Ranking nanobody variants against a bacterial acylphosphatase

The site on this bacterial acylphosphatase sets acidic and basic side chains beside hydrophobic ones, across helix and strand. A binder has to cover the nonpolar surface while offering partners to the polar groups it shields from water.

Target sequence: MDLKVRKHIYFYGRVQGVGFRYYAVQKAGQLGLAGWVRNRYDGSVEMEVEGAETDIDQMILFLQNRTYIWIEDMRVKSMSLEGEYGFYEREDE

Starting nanobody (VHH): EVQLVESGGGLVQAGGSLRLFCAASGFTVKYYTTAWLRQAPGKRREWVAMINQDGTTYYADSVKDRFTISRDNAKNTVSLQMNSLKPEDTAIYFCAATISIDDINGPEFRHWGQGTQVTVSS

Modelled complex:
């Protein structure tokens, strides 16, 4: 049984209006990850994601490889587990 | 704050070896493509070695089979082992990182170290 972690992530670049949140929800569902994703006022995408760290890494790589998504930089912070289920879009900032 | 700090440079005789280290703080190297680049006096900066997010490595022809790039995710570092050094390897070596590589303009590295001098004497 893999240890779970929870990360708070900001994605910068061409990340809004390019299907980012749709792909994040799809892939998180496939991997069994929990958390949420939303657009921010500054044009970045904000995410919290909880699950096995290897699965989180796979989702990030998946998003990086989308044709129209252009991630230029990320900020990643570890945080306490929330124990929630499901991964969804949250209201924009 | 985001930093890349190089170390391990110095003076070495031709045929010798050096290992450079690049320590990252403020970001997680496993999510980035990290490269070593170098600039000799009077020359353009050139890429030397690159390691992408999935661990695949690439080398410039001039250093292939002599240099090895590797990443230590636990220590958040990238290193460059340089063997069979030649005087033409003399340069300032920079560590740089980016998530995305622009297919049109090539890699545009967002984070840069200050560089470390490598001098290879004959």
């Amino acid at each position: 049984m893999d240890l779970k972690v929870r990360k708070h992530i900001y994605f910068y670049g061409r990340v809004q209006g390019v299907g980012f949140r749709y792909y994040a929800v799809q892939k998180a569902g496939q991997l069994g990850l929990a958390g949420w994703v939303r657009n921010r006022y500054d044009g970045s995408v904000e995410m919290e994601v909880e699950g096995a760290e290897t699965d989180i890494d796979q989702m990030i790589l998946f998003l990086q490889n989308r044709t129209y998504i252009w991630i230029e930089d990320m900020r990643v912070k570890s945080m306490s587990l929330e124990g929630e289920y499901g991964f969804y879009e949250r209201e924009d900032e | 704050e985001v930093q890349l700090v190089e170390s391990g440079g110095g003076l070495v005789q031709a045929g010798g070896s050096l290992r450079l280290f690049c320590a990252a703080s403020g970001f997680t190297v496993k999510y980035y493509t990290t490269a070593w680049l170098r600039q000799a006096p009077g020359k353009r900066r050139e890429w030397v070695a690159m390691i992408n997010q999935d661990g695949t490595t690439y080398y410039a022809d001039s250093v292939k089979d002599r240099f090895t790039i590797s990443r230590d995710n636990a220590k958040n570092t990238v290193s460059l082992q340089m063997n069979s050094l030649k005087p033409e390897d003399t340069a300032i070596y920079f560590c740089a990182a980016t998530i995305s590589i622009d297919d049109i303009n090539g890699p545009e590295f967002r984070h840069w170290g200050q560089g470390t001098q490598v001098t290879v004497s004959s």

All structures and outcomes here come from computation, with no laboratory measurement. Numbering runs sequentially along each chain and follows no antibody scheme. Each round edits the parent, the best nanobody so far.

Round 1. What does Y31->R in CDR1 do to the starting design? Result: It ranks worse. Neither design can be placed reliably on the target, so contacts cannot explain the cost of trading a ring for a charge.

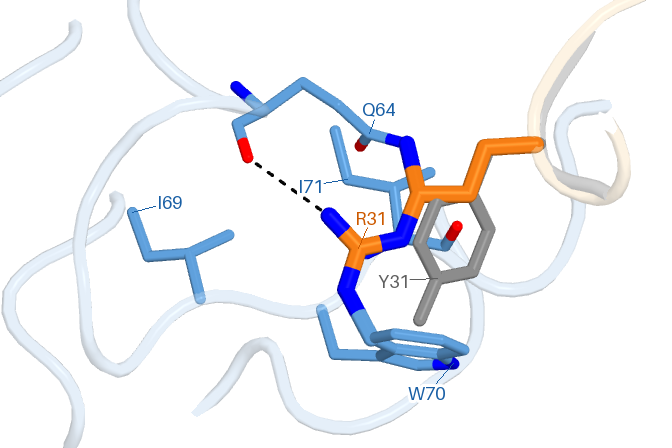
Y31->R near target Q64, I69, W70 and I71, with the old binder laid onto the new pose (old side chain gray, new orange, target blue). Dashes in these pictures mark polar contacts in a single prediction; some don't hold up in repeat predictions, and the text doesn't count them.

Round 2. How does I99->F/S100->G in CDR3 fare? Result: It scores below the parent. The pair adds aromatic bulk and backbone freedom, but the pose remains uncertain and neither edit can be singled out.

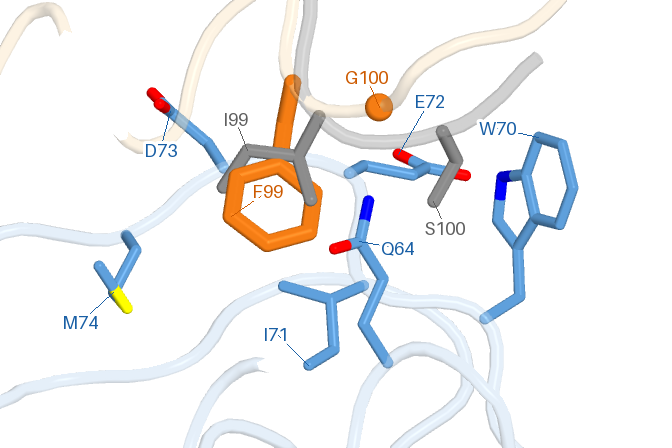
I99->F/S100->G with target Q64 and W70 through M74.

Round 3. What follows from Q53->R/R110->E? Result: The variant ranks worse. CDR2 gains a positive charge and CDR3 has one reversed, with no dependable pose to show which matters.

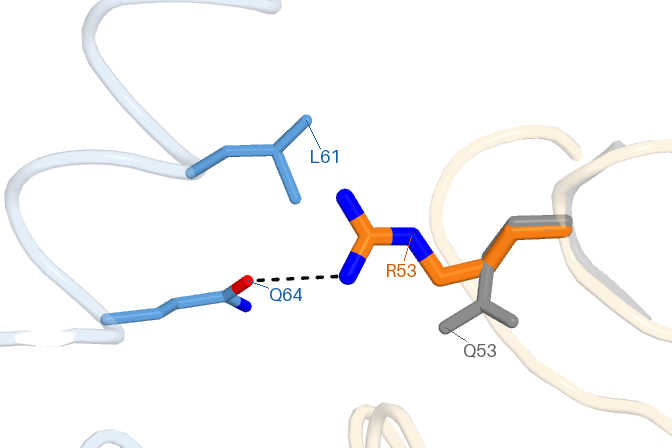
Q53->R near target L61 and Q64, with the old binder laid onto the new pose.

Round 4. Where does Q53->S/I101->F rank? Result: It scores below the parent. A polar side chain shortens in CDR2 and a hydrophobic one grows in CDR3, but their contacts are unresolved.

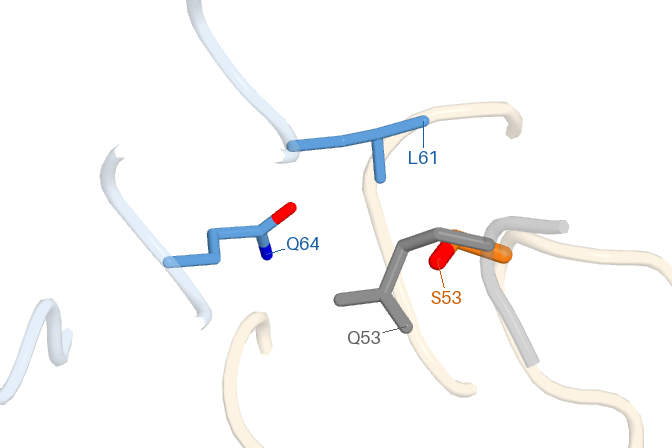
Q53->S beside target L61 and Q64.

Round 5. What comes of two histidines in CDR1, G26->H/K30->H? Result: The design ranks worse. Losing glycine's flexibility or lysine's charge could be responsible, though no reliable pose supports either idea.

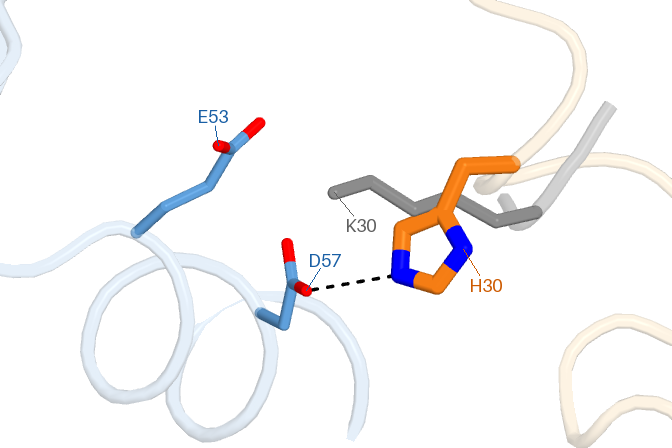
K30->H beside target E53 and D57.

Round 6. How does S100->Y in CDR3 compare? Result: It scores below the parent, which is still the starting design. The larger, aromatic side chain leaves the placement unsettled and the cause unknown.

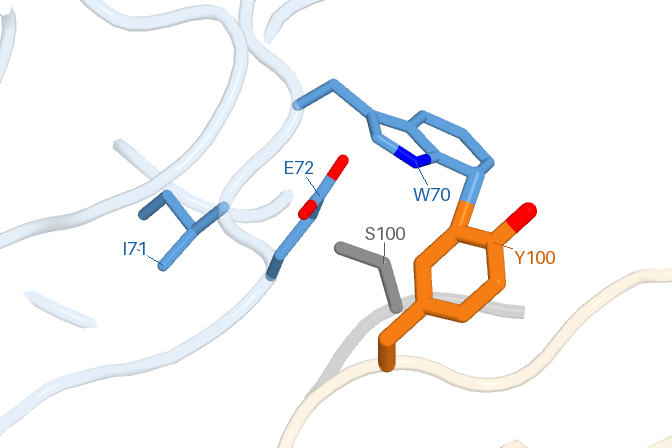
S100->Y with target W70, I71 and E72.

Round 7. What does T28->E in CDR1 change? Result: The modelled interface improves, and this becomes the parent. A well-defined pose appears, with binder E28 forming a salt bridge to target K7. That attraction seems to outweigh the like charge of nearby target E53.

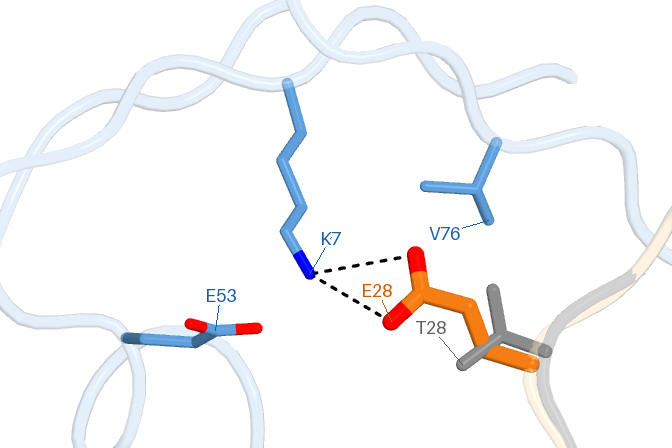
T28->E with target K7, E53 and V76.

Round 8. What happens with R110->L in CDR3? Result: It ranks far worse. Binder R110 forms salt bridges with target E72 and D73 and rests against the latter. Leucine cannot pair with these acids, which probably explains why the pose becomes uncertain.

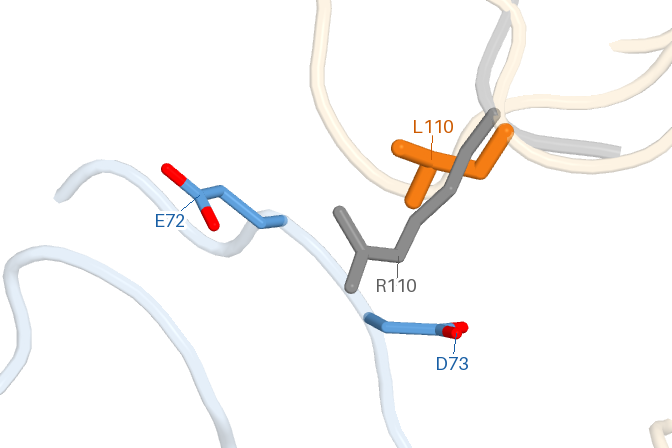
R110->L near target E72 and D73, with the variant laid onto the parent's pose.

Round 9. How does V29->A/D102->F fare? Result: It scores above the parent, and both edits are kept. In CDR3, D102 only grazes target W70, whereas F102 lies against it. Position 29 in CDR1 has no lasting target contact either way. Aromatic packing is a plausible cause, but neither edit is tested alone.

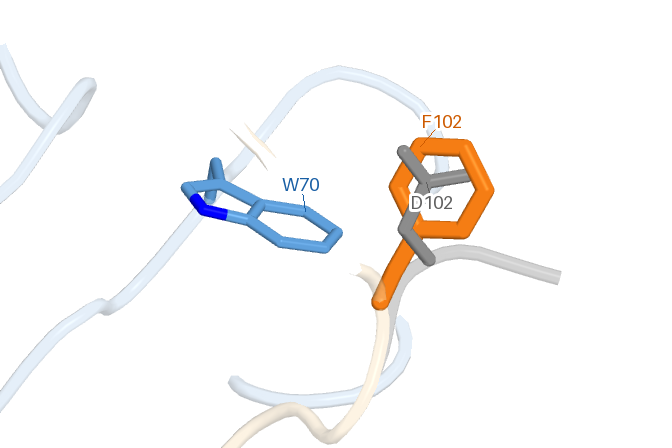
D102->F beside target W70.

Round 10. What is the effect of E28->D/F102->R? Result: The ranking is about level, and the parent stays. The shorter D28 loses the salt bridge to target K7. R102 keeps the packing against target W70 and adds a salt bridge to target E72, while binder Q53 gains contact with target L61. Loss and gains may cancel.

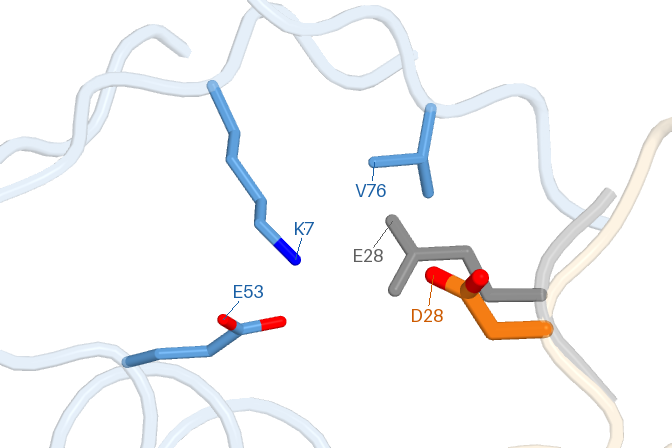
E28->D with target K7, E53 and V76.

Round 11. Where does F102->Y/R110->S land? Result: It scores far below the parent. No reliable pose survives. Tyrosine retains a ring like the one that meets target W70, while serine cannot form salt bridges with target E72 and D73. Round 8 makes the missing arginine the likelier cause.

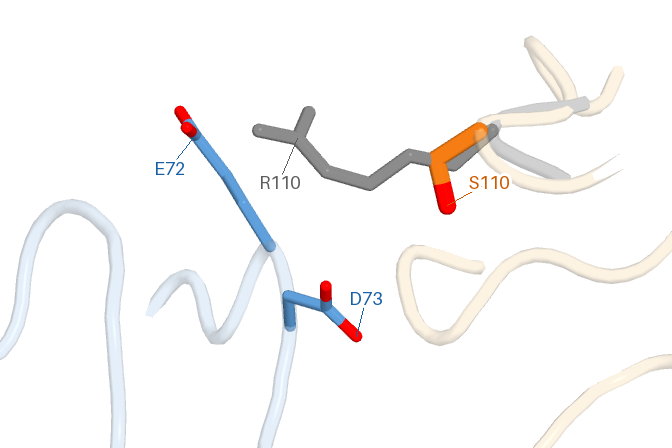
R110->S beside target E72 and D73.

Round 12. What does Q53->P/S100->N do? Result: The modelled interface deteriorates. Binder position 53 trades its hydrogen bond to target Q64 for packing against target L61, and binder Y31 loses contact with target V76. N100 stays against target W70 and adds a hydrogen bond to the backbone of target I71, apparently without making up the difference.

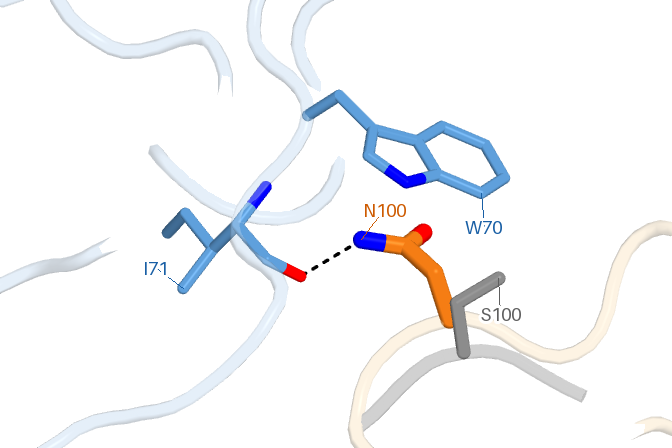
S100->N with target W70 and I71.

Round 13. How does the reversion E28->T compare? Result: It ranks worse. Threonine merely brushes target V76, and the salt bridge to target K7 is gone. This supports the inference that the bridge is worth some repulsion from target E53.

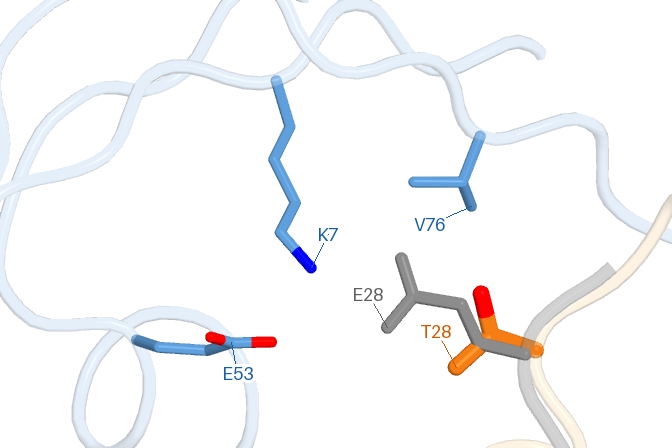
E28->T with target K7, E53 and V76.

Round 14. What follows from S100->Q? Result: It scores above the parent and is carried forward. Glutamine keeps serine's contact with target W70 and hydrogen bonds to the backbone of target I71. That bond may account for the gain. Asparagine makes it too in round 12, where the accompanying proline could mask a benefit.

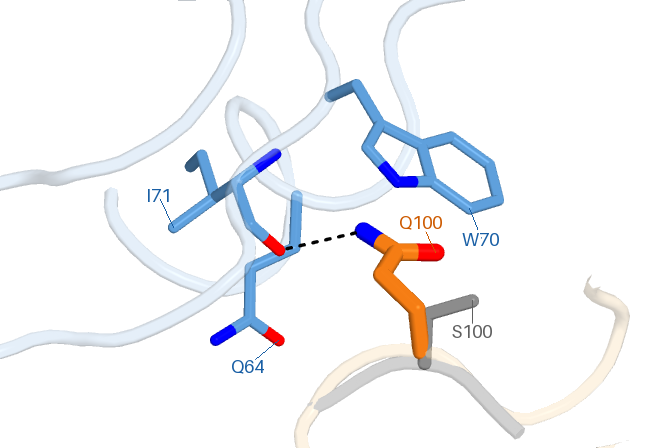
S100->Q with target Q64, W70 and I71.

Round 15. How does G26->L/R110->S fare? Result: It ranks far worse. The pose is no longer dependable. Binder G26 only skims target R75, while R110 pairs with target E72 and D73, so suspicion again falls on the arginine's removal, although leucine in CDR1 may contribute.

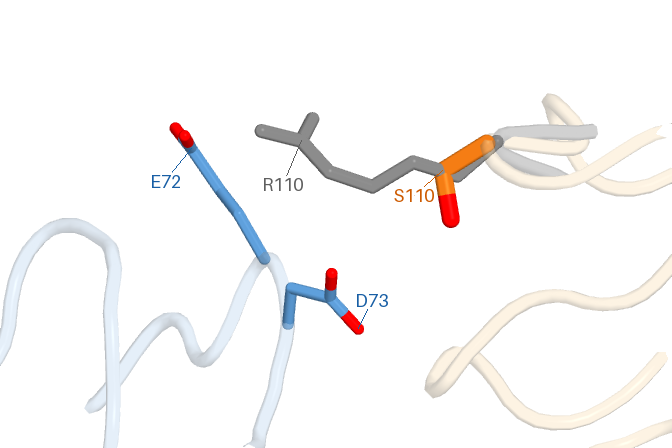
R110->S near target E72 and D73.

Round 16. What comes of Q100->S/G106->N in CDR3? Result: The modelled interface improves, giving a new parent. S100 gives up the packing against target W70 and the backbone bond to target I71, and N106 holds no steady target contact. Elsewhere, binder H111 settles against target D73. The loop may shift, but the edited residues' own contacts do not explain the gain.

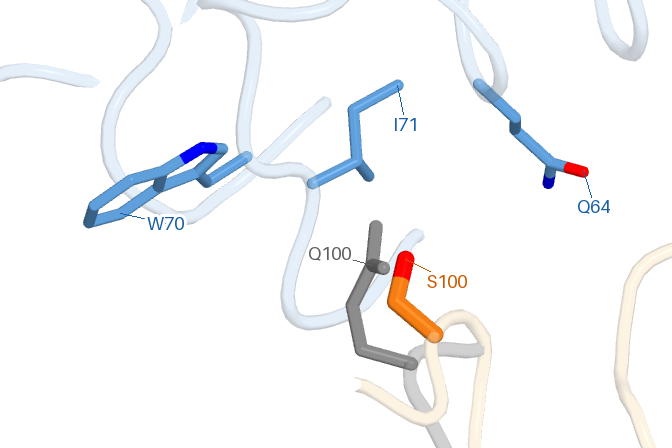
Q100->S with target Q64, W70 and I71.

Round 17. Where does I99->P rank? Result: It scores below the parent. Binder I99 nestles against target Q64, I71, D73 and M74. Proline contacts target I71 through M74 and makes a backbone hydrogen bond to target Q64, but binder H111 loses its packing against target D73. The rigid ring may restrict CDR3 unfavorably.

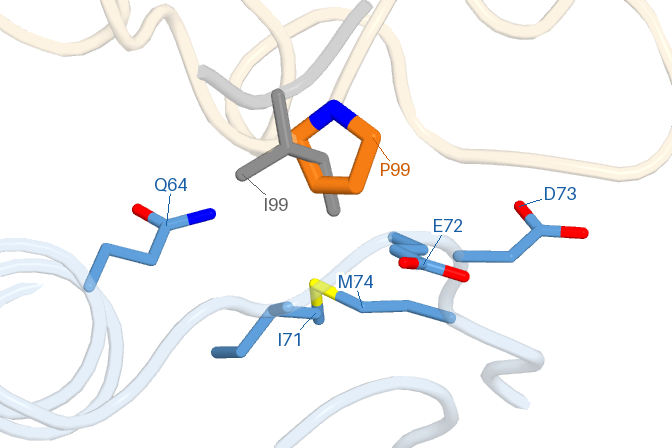
I99->P with target Q64 and I71 through M74.

Round 18. What does R110->S do alone? Result: The variant ranks worse. Arginine's salt bridge and packing with target D73 give way to glancing contact with target E72 and D73. Serine presumably lacks both the reach and the charge these acids call for.

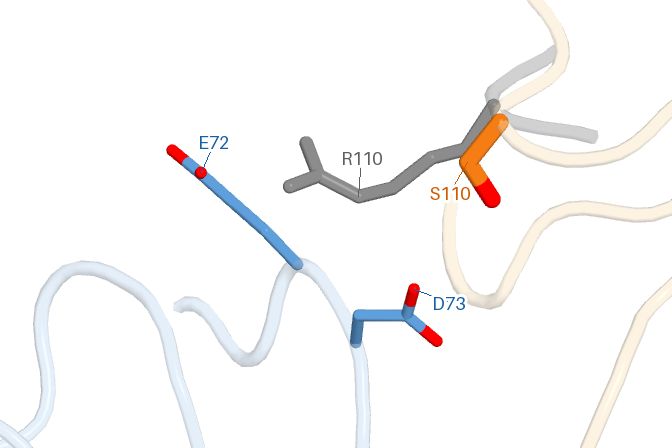
R110->S with target E72 and D73.

Round 19. What happens with Q53->Y in CDR2? Result: The modelled interface deteriorates sharply. Tyrosine leans on target L61 in place of glutamine's hydrogen bond to target Q64, and binder Y31 loses its hydrogen bond to target K7. As with proline, nonpolar contact seems a poor substitute for the amide's bond.

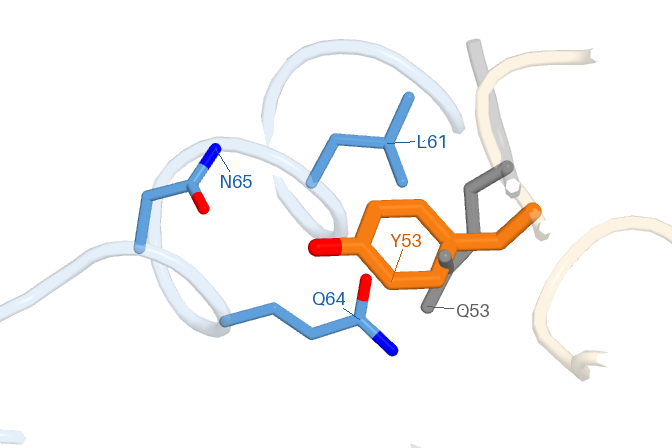
Q53->Y with target L61, Q64 and N65.

The best design is the parent from round 16. It carries T28->E/V29->A/D102->F/G106->N, ranks far better than the start and has a confidently predicted interface.

Final nanobody: EVQLVESGGGLVQAGGSLRLFCAASGFEAKYYTTAWLRQAPGKRREWVAMINQDGTTYYADSVKDRFTISRDNAKNTVSLQMNSLKPEDTAIYFCAATISIFDINNPEFRHWGQGTQVTVSS

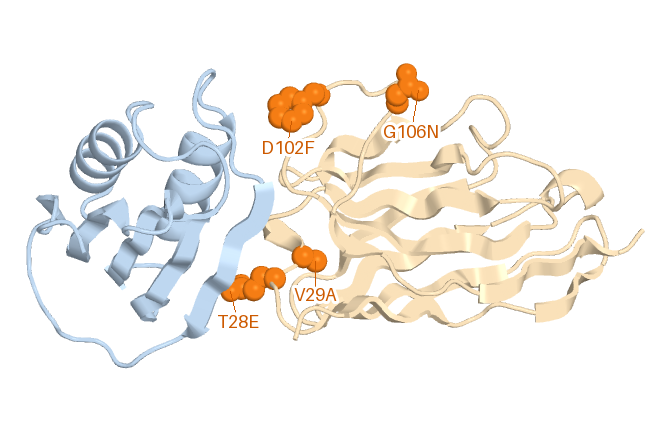
The final complex, with the target pale blue, the binder pale orange and side chains that differ from the start as orange spheres.

The predictions favor complementary charges around a packed center. Binder position 28 prefers an acid long enough to reach target K7, and position 110 prefers arginine facing target D73. Binder K30 supplies further salt bridges to target E53 and D57.

In the center, binder Y31 lays its ring against target I60, M74 and V76 and hydrogen bonds to target K7, D57 and, through its backbone, Q64. Binder I99 provides branched hydrophobic packing, and Q53 offers an amide to target Q64. Binder Y32 and H111, neither of them varied, hydrogen bond to target D73. A29, F102 and N106 arrive in paired edits and are not among the final design's main contacts, so their separate value is uncertain.

The predictions disfavor removing the charge at binder position 28 or 110, putting arginine at 31 or proline at 99, and exchanging the amide at 53 for a bulky ring.